# Design review: a nanobody against a gamma-butyrobetaine hydroxylase-like domain

The target is a gamma-butyrobetaine hydroxylase-like N-terminal domain-containing protein from Planctomycetia.

Target sequence: MALSLDRIEGTTMTPSAINRHDDIKQLQVVWPDGLDVMVSYRQVRLECHCAHCVDEWTGKPLLDPDTVPLDVAIEKLELRGNYAIKISWTDGHDTGLYTWTRLAEITRNDDSSTI

Starting nanobody, numbered sequentially along the chain: QVQLVESGGGLVQAGGSLRLSCAASGRTSRIYAMGWFRQAPGKEREIVGAIRWSDGSTYYADSVRGRVTISRDYAQNTVYLQMNSLKPEDTAVYYCAATDIELDLDEPNLRFMTYWGQGTQVTVSS

All structures and binding effects described here are model predictions, and experiments might show something different.

## The CDR3 side chains around target Leu79

The first step makes Tyr32Asp/Leu110Phe/Phe112Leu in the nanobody. Tyr32 in CDR1 and Leu110 in CDR3 have no consistent target partner, while Phe112, also in CDR3, rests against target Ala17, Ile18 and Leu79. The variant ranks far lower than the starting design and cannot be placed reliably on the target. Losing the aromatic ring at 112 is a plausible cause, although the three mutations cannot be separated.

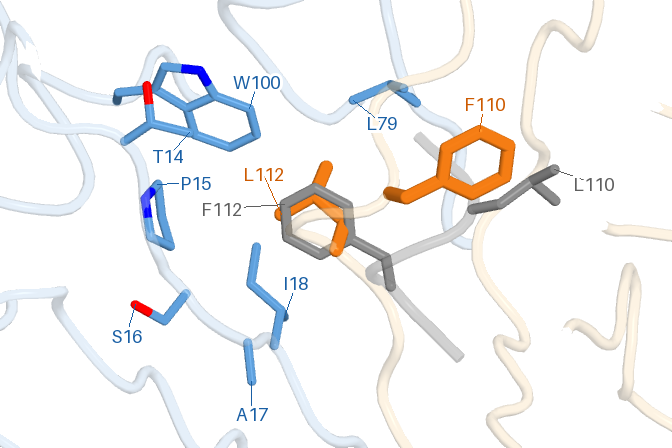
Phe112Leu and Leu110Phe, with old side chains in gray, new ones in orange, and target residues including Ala17, Ile18 and Leu79 in blue. In every panel, a dashed line is a polar contact in that particular model; the text follows the consensus of the predictions, so the two can differ.

Ile101Val trims one carbon from a CDR3 side chain that lies against target Leu77, Glu78 and Leu79. This is predicted to diminish binding sharply, and no dependable complex emerges. Valine is also hydrophobic and branched, so the result suggests that this spot needs the full reach of isoleucine.

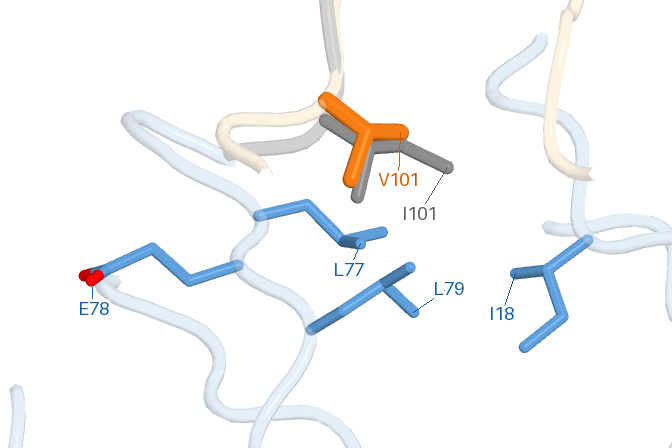
Ile101Val beside target Ile18, Leu77, Glu78 and Leu79.

Leu103Phe enlarges a CDR3 residue that touches target Leu79. The ranking is essentially unchanged, and the starting design remains the best design so far. Phenylalanine meets the same leucine and finds no new partner, which may be why its extra bulk adds nothing.

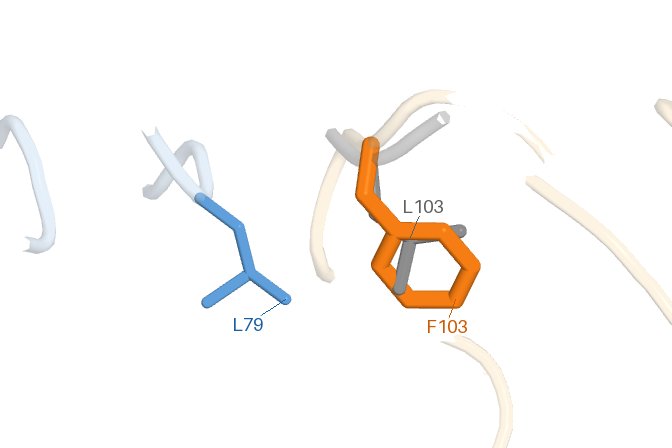
Leu103Phe next to target Leu79.

Leu103Pro replaces the same neighbor of target Leu79 with proline. It is expected to reduce affinity, and the binding geometry becomes uncertain. Since leucine and phenylalanine both serve here, proline probably offers too little hydrophobic reach or constrains the loop's backbone unfavorably.

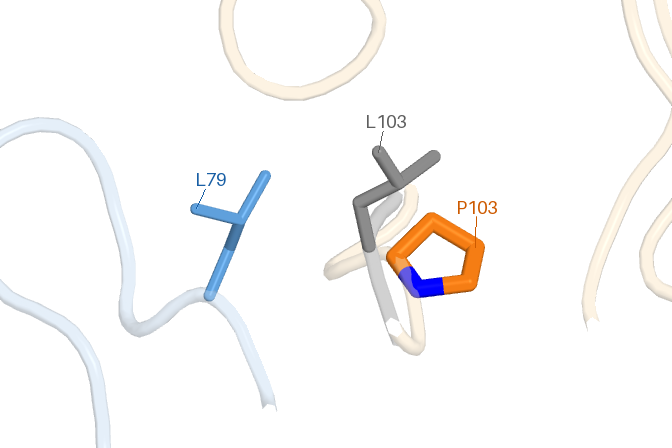
Leu103Pro next to target Leu79.

## CDR3 across the target's strands

Asp100Trp/Asn109Leu/Thr114Leu makes three polar CDR3 positions hydrophobic. Asp100 sits against target Arg20, Asn109 meets target Leu79, and Thr114 only grazes target Ile18 and Asn19. The result is expected to be a much weaker binder, with no well-defined placement. Removing an acid beside the arginine or crowding the interface could explain it, but no single mutation can be blamed.

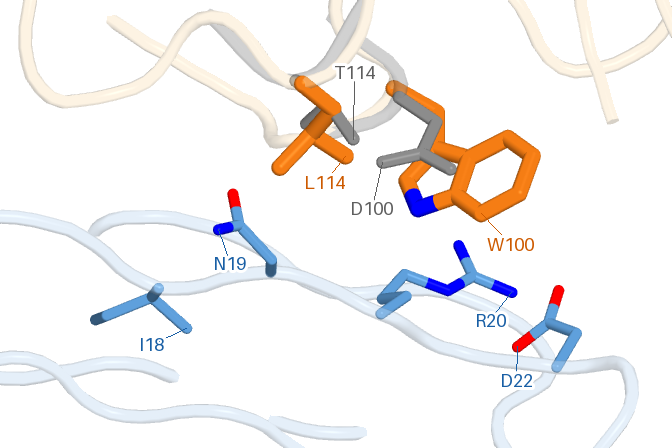
Asp100Trp and Thr114Leu laid onto the earlier design's pose, with target Ile18, Asn19, Arg20 and Asp22.

The next step is Ile101Met/Arg111Asn/Phe112His, all in CDR3. Ile101 contacts the target strand from Leu77 to Leu79, Arg111 brushes target Thr14 and Pro15, and Phe112 covers target Ala17, Ile18 and Leu79. This combination ranks far worse, leaving the starting design in place. Its contacts cannot be read with confidence. A more flexible chain at 101 and a smaller, more polar ring at 112 may both loosen the hydrophobic fit.

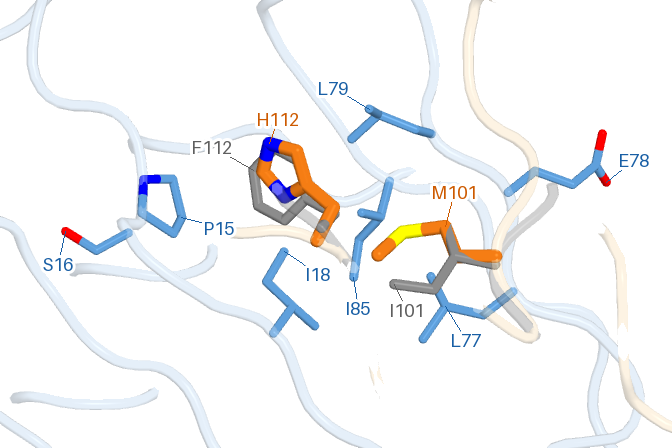
Ile101Met and Phe112His laid onto the earlier design's pose, near target Ile18, Leu77, Leu79 and Ile85.

## The polar flanks at target Lys76 and Arg20

Arg30His/Ala33Ser/Glu102Asp alters two loops. In CDR1, Arg30 forms a salt bridge with target Asp22 but lies near the like charge of target Arg20, and Ala33 has no lasting contact. In CDR3, Glu102 lies against target Lys76 and Glu78, forms a salt bridge with the lysine, and makes backbone-to-backbone hydrogen bonds with target Leu77 and Leu79. The variant ranks higher and becomes the best design so far.

Asp102 keeps these interactions, along with the nearby like charge of target Glu78. His30 only skims target Arg20 and Asp22, and Ser33 stays out of steady contact. Elsewhere, Tyr32 settles against target Lys76, Ile101 reaches target Ile18, and Asp100 gains a backbone hydrogen bond to target Arg20. Less repulsion at 30 or closer seating with the shorter acid could each contribute, but neither is isolated.

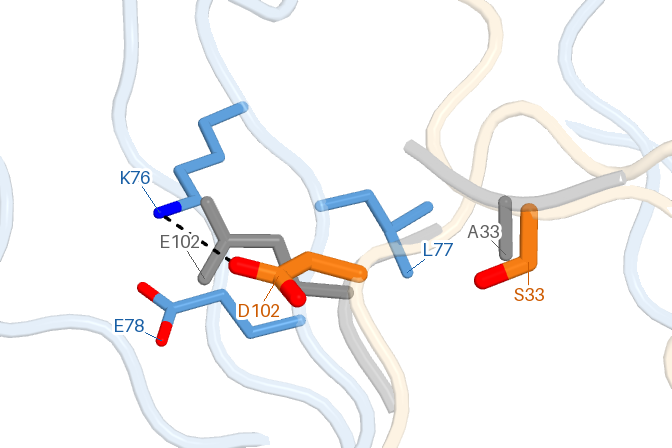
Glu102Asp and Ala33Ser with target Lys76, Leu77 and Glu78.

On this new background, Thr114Arg puts a long, positive side chain where threonine lightly touches target Ile18 and Asn19. It is predicted to boost binding greatly and is carried forward. Arg114 lies along target Asn19 and hydrogen-bonds to the backbone of target Arg20. Meanwhile, Asp100 loses its hydrogen bond and packing with that arginine, and Ile101 trades target Ile18 for Glu78 and Leu79. The likely benefit is reach: arginine can deliver a hydrogen-bond donor to backbone that threonine does not engage.

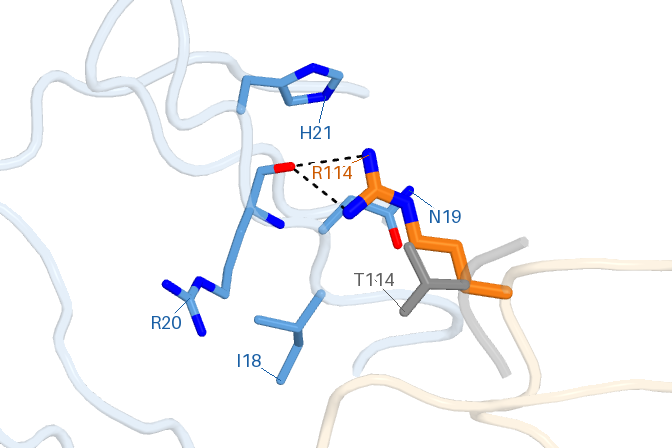
Thr114Arg alongside target Ile18, Asn19, Arg20 and His21.

## Binder contacts with target Leu79 and Asn19

Ile101Asp puts an acid in place of the side chain that meets target Leu77, Glu78 and Leu79. It ranks far below the best design so far, and its position on the target is unresolved. Burying a charge beside two leucines is probably costly, and target Glu78 may add repulsion.

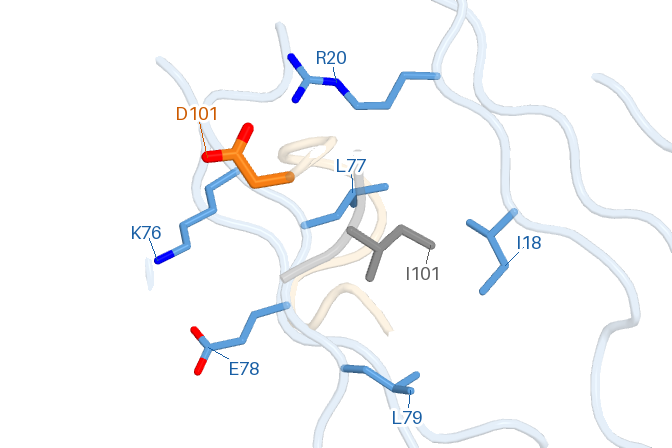
Ile101Asp laid onto the earlier design's pose, with target residues including Leu77, Glu78 and Leu79.

Asn109Phe swaps a small amide touching target Leu79 for an aromatic ring. The mutation is expected to reduce affinity substantially, and it yields no trustworthy bound structure. A leucine neighbor might seem to invite a hydrophobic partner, but the ring may not fit, or asparagine may help shape the loop.

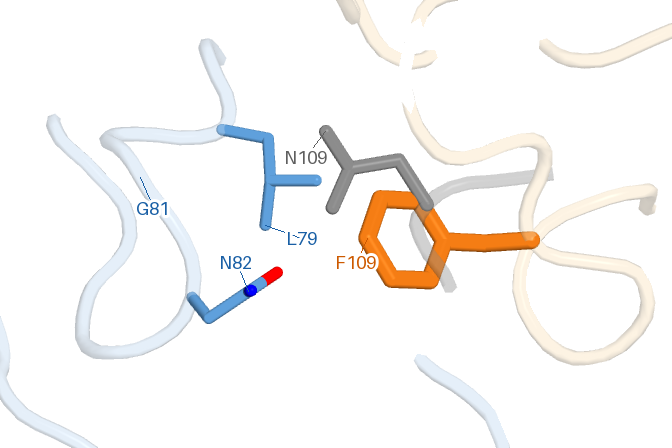
Asn109Phe near target Leu79, Gly81 and Asn82.

Arg114Glu reverses the charge of the residue that lies along target Asn19 and bonds to the backbone of target Arg20. This variant is expected to be a far weaker binder, and no clear binding mode is found. Glutamate is shorter and cannot donate a hydrogen bond to a backbone carbonyl, which fits the idea that this position rewards a long donor.

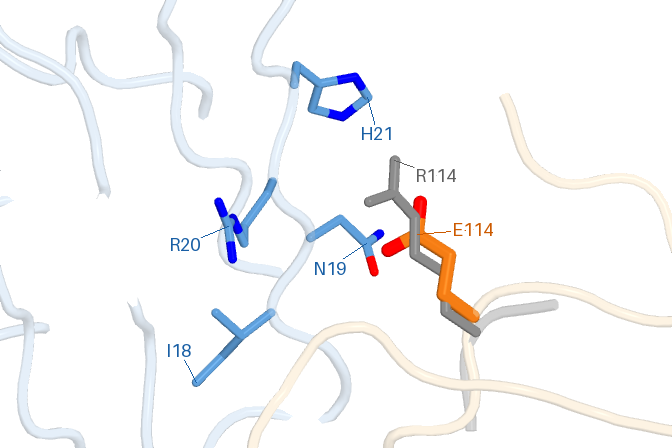
Arg114Glu alongside target Ile18, Asn19, Arg20 and His21.

## CDR1 and CDR3 at the flanks

Tyr32Pro/Asp102Trp/Phe112Ile changes two partners of target Lys76: Tyr32 leans on it, and Asp102 forms the salt bridge while pairing with the backbone of target Leu77 and Leu79. Phe112 still covers target Ala17, Ile18 and Leu79. The set ranks much lower and gives no reliable picture of the interface. Each mutation has a possible cost, whether a constrained CDR1, a missing salt bridge or a lost aromatic surface.

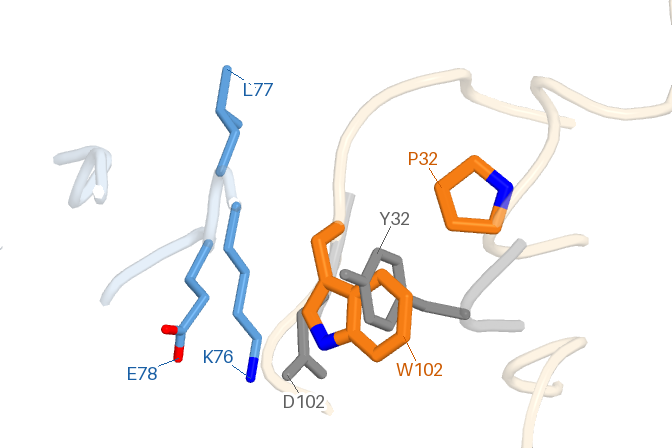
Asp102Trp and Tyr32Pro with target Lys76, Leu77 and Glu78.

His30Tyr/Tyr32Asn/Arg114Ser replaces a histidine in faint contact with target Arg20 and Asp22, the tyrosine on target Lys76, and the arginine at target Asn19 and Arg20. Together these are predicted to diminish binding greatly.

Tyr30 hydrogen-bonds to target Asp22 and Ser114 to target Asn19, but Asn32 has no steady partner and the bond from 114 to the target backbone is gone. Asp100 returns to target Arg20, while Phe112 exchanges target Ala17 for Pro15. The new hydrogen bonds apparently do not make up for what the larger side chains at 32 and 114 provide.

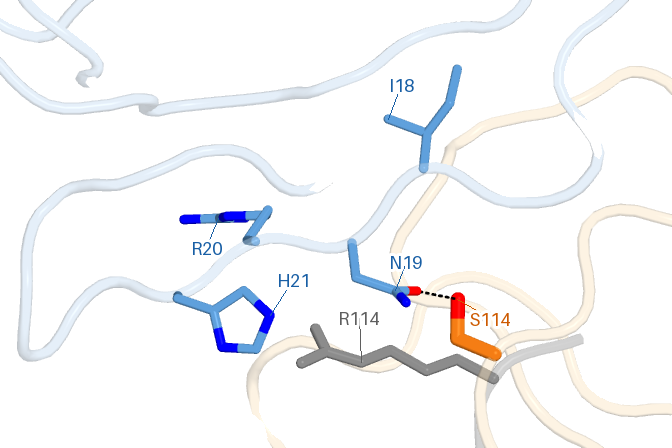
Arg114Ser alongside target Ile18, Asn19, Arg20 and His21.

## The surface from target Pro15 to Leu79

Arg111Trp/Phe112Leu/Arg114Ser alters the far end of CDR3. At this stage Arg111 hydrogen-bonds to the backbone of target Pro15, Phe112 contacts target Ala17, Ile18 and Leu79, and Arg114 engages target Asn19 and Arg20. The variant ranks far worse, with no settled orientation on the target. Removing both arginine donors along with the ring probably strips this segment of much of its grip.

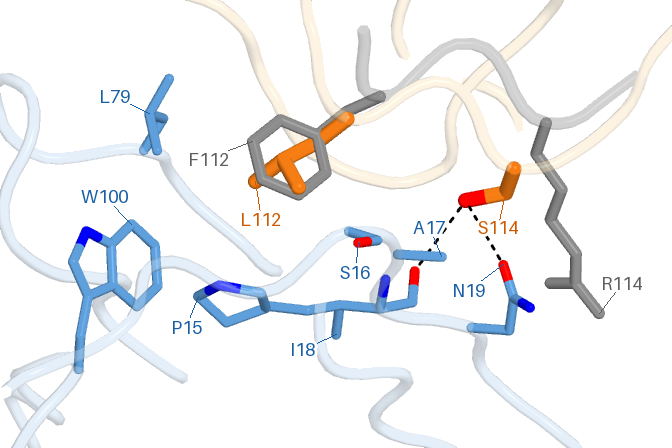
Phe112Leu and Arg114Ser near target Ala17, Ile18, Asn19 and Leu79.

Ile101Lys brings a positive charge to the position facing target Leu77, Glu78 and Leu79. A large drop in affinity is expected, and the complex cannot be modelled with confidence. Any attraction to target Glu78 seems insufficient. With valine, aspartate and lysine all faring poorly alone, the position appears to need both the shape and the hydrophobicity of isoleucine.

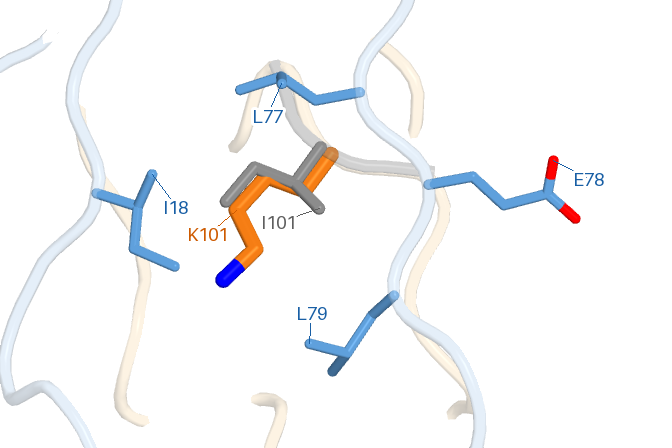
Ile101Lys laid onto the earlier design's pose, with target Ile18, Leu77, Glu78 and Leu79.

Phe112Ile changes only the ring that spans target Ala17, Ile18 and Leu79. It ranks far lower, and its contacts are left uncertain. This step isolates position 112 and suggests that hydrophobicity alone is not enough: a broad, flat ring may be needed to bridge the two target strands.

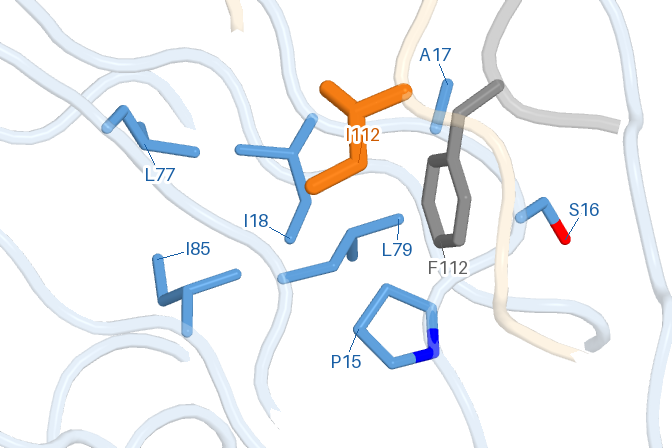
Phe112Ile among target residues including Ala17, Ile18, Leu79 and Ile85.

## Polar CDR3 residues beside target Arg20 and Leu79

Asp100Glu lengthens an acid that now makes only glancing contact with target Arg20 and Leu77. The mutation is expected to enhance affinity, and this variant becomes the best design so far. Glu100 rests against target Arg20, restoring packing that was lost when Arg114 arrived. The extra methylene probably supplies the reach while keeping a complementary charge, although no salt bridge is seen.

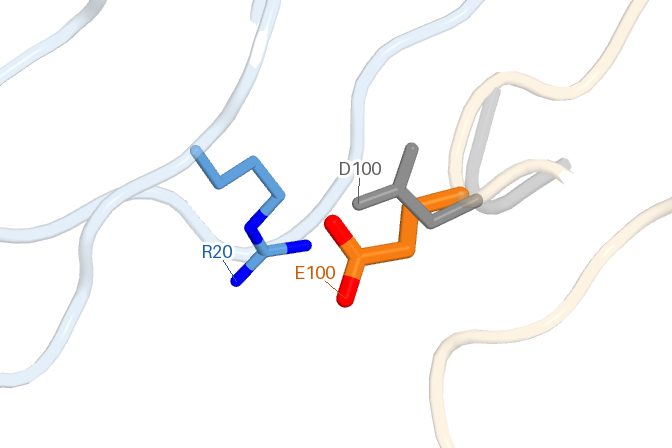
Asp100Glu next to target Arg20.

With Glu100 in place, Asn109Phe again replaces the asparagine that sits against target Leu79. It ranks worse and is not kept. This time a bound structure is resolved, in which Phe109 scarcely reaches target Leu79. The larger side chain thus makes less contact, suggesting that the ring does not sit well where the amide does.

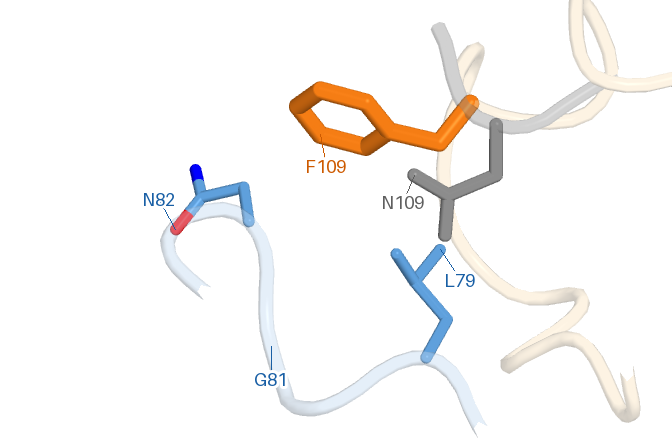
Asn109Phe near target Leu79, Gly81 and Asn82.

## The whole interface

The best design overall carries Arg30His/Ala33Ser/Asp100Glu/Glu102Asp/Thr114Arg. It ranks far higher than the starting nanobody, and its interface is predicted with confidence.

Final sequence: QVQLVESGGGLVQAGGSLRLSCAASGRTSHIYSMGWFRQAPGKEREIVGAIRWSDGSTYYADSVRGRVTISRDYAQNTVYLQMNSLKPEDTAVYYCAATEIDLDLDEPNLRFMRYWGQGTQVTVSS

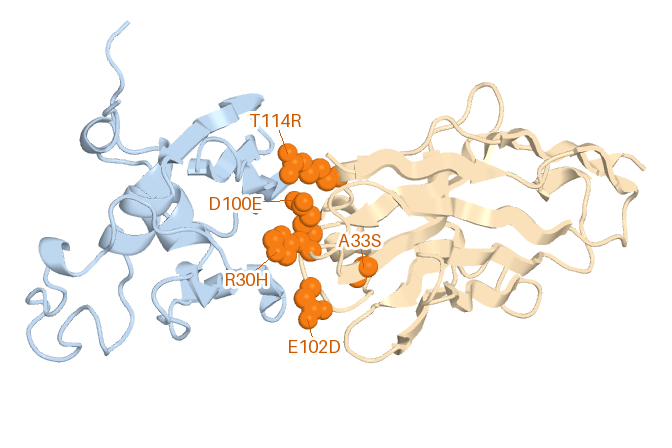
The final complex, with the target in pale blue, the binder in pale orange, and side chains that differ from the start as orange spheres.

The predictions favor a closely fitted hydrophobic center supplied by CDR3. In the final model, binder Ile101 meets target Leu77, Leu79 and Ile85, while binder Phe112 covers target Ala17, Ile18 and Leu79. Both are best left as they are. Binder Leu103 and Asn109 also surround target Leu79, with phenylalanine tolerated at 103 and asparagine preferred over it at 109.

Around that center, the models favor polar side chains of suitable length. Binder position 114 benefits from arginine reaching the backbone of target Arg20, and position 100 from glutamate lying against the same residue. These are the two gains traced to single mutations. An acid at binder 102 pairs with target Lys76 while its backbone bonds to the target strand. Binder Tyr32 on target Lys76, Arg111 at target Pro15, His30 at target Arg20 and a salt bridge from Arg27 to target Asp22 complete the interface, though none of these is tested alone.

The predictions argue against shortening or charging binder Ile101, replacing the ring at 112 with an aliphatic chain, and placing proline at 103, phenylalanine at 109 or an acid at 114. They favor preserving the hydrophobic fit and extending polar side chains toward target Asn19 and Arg20.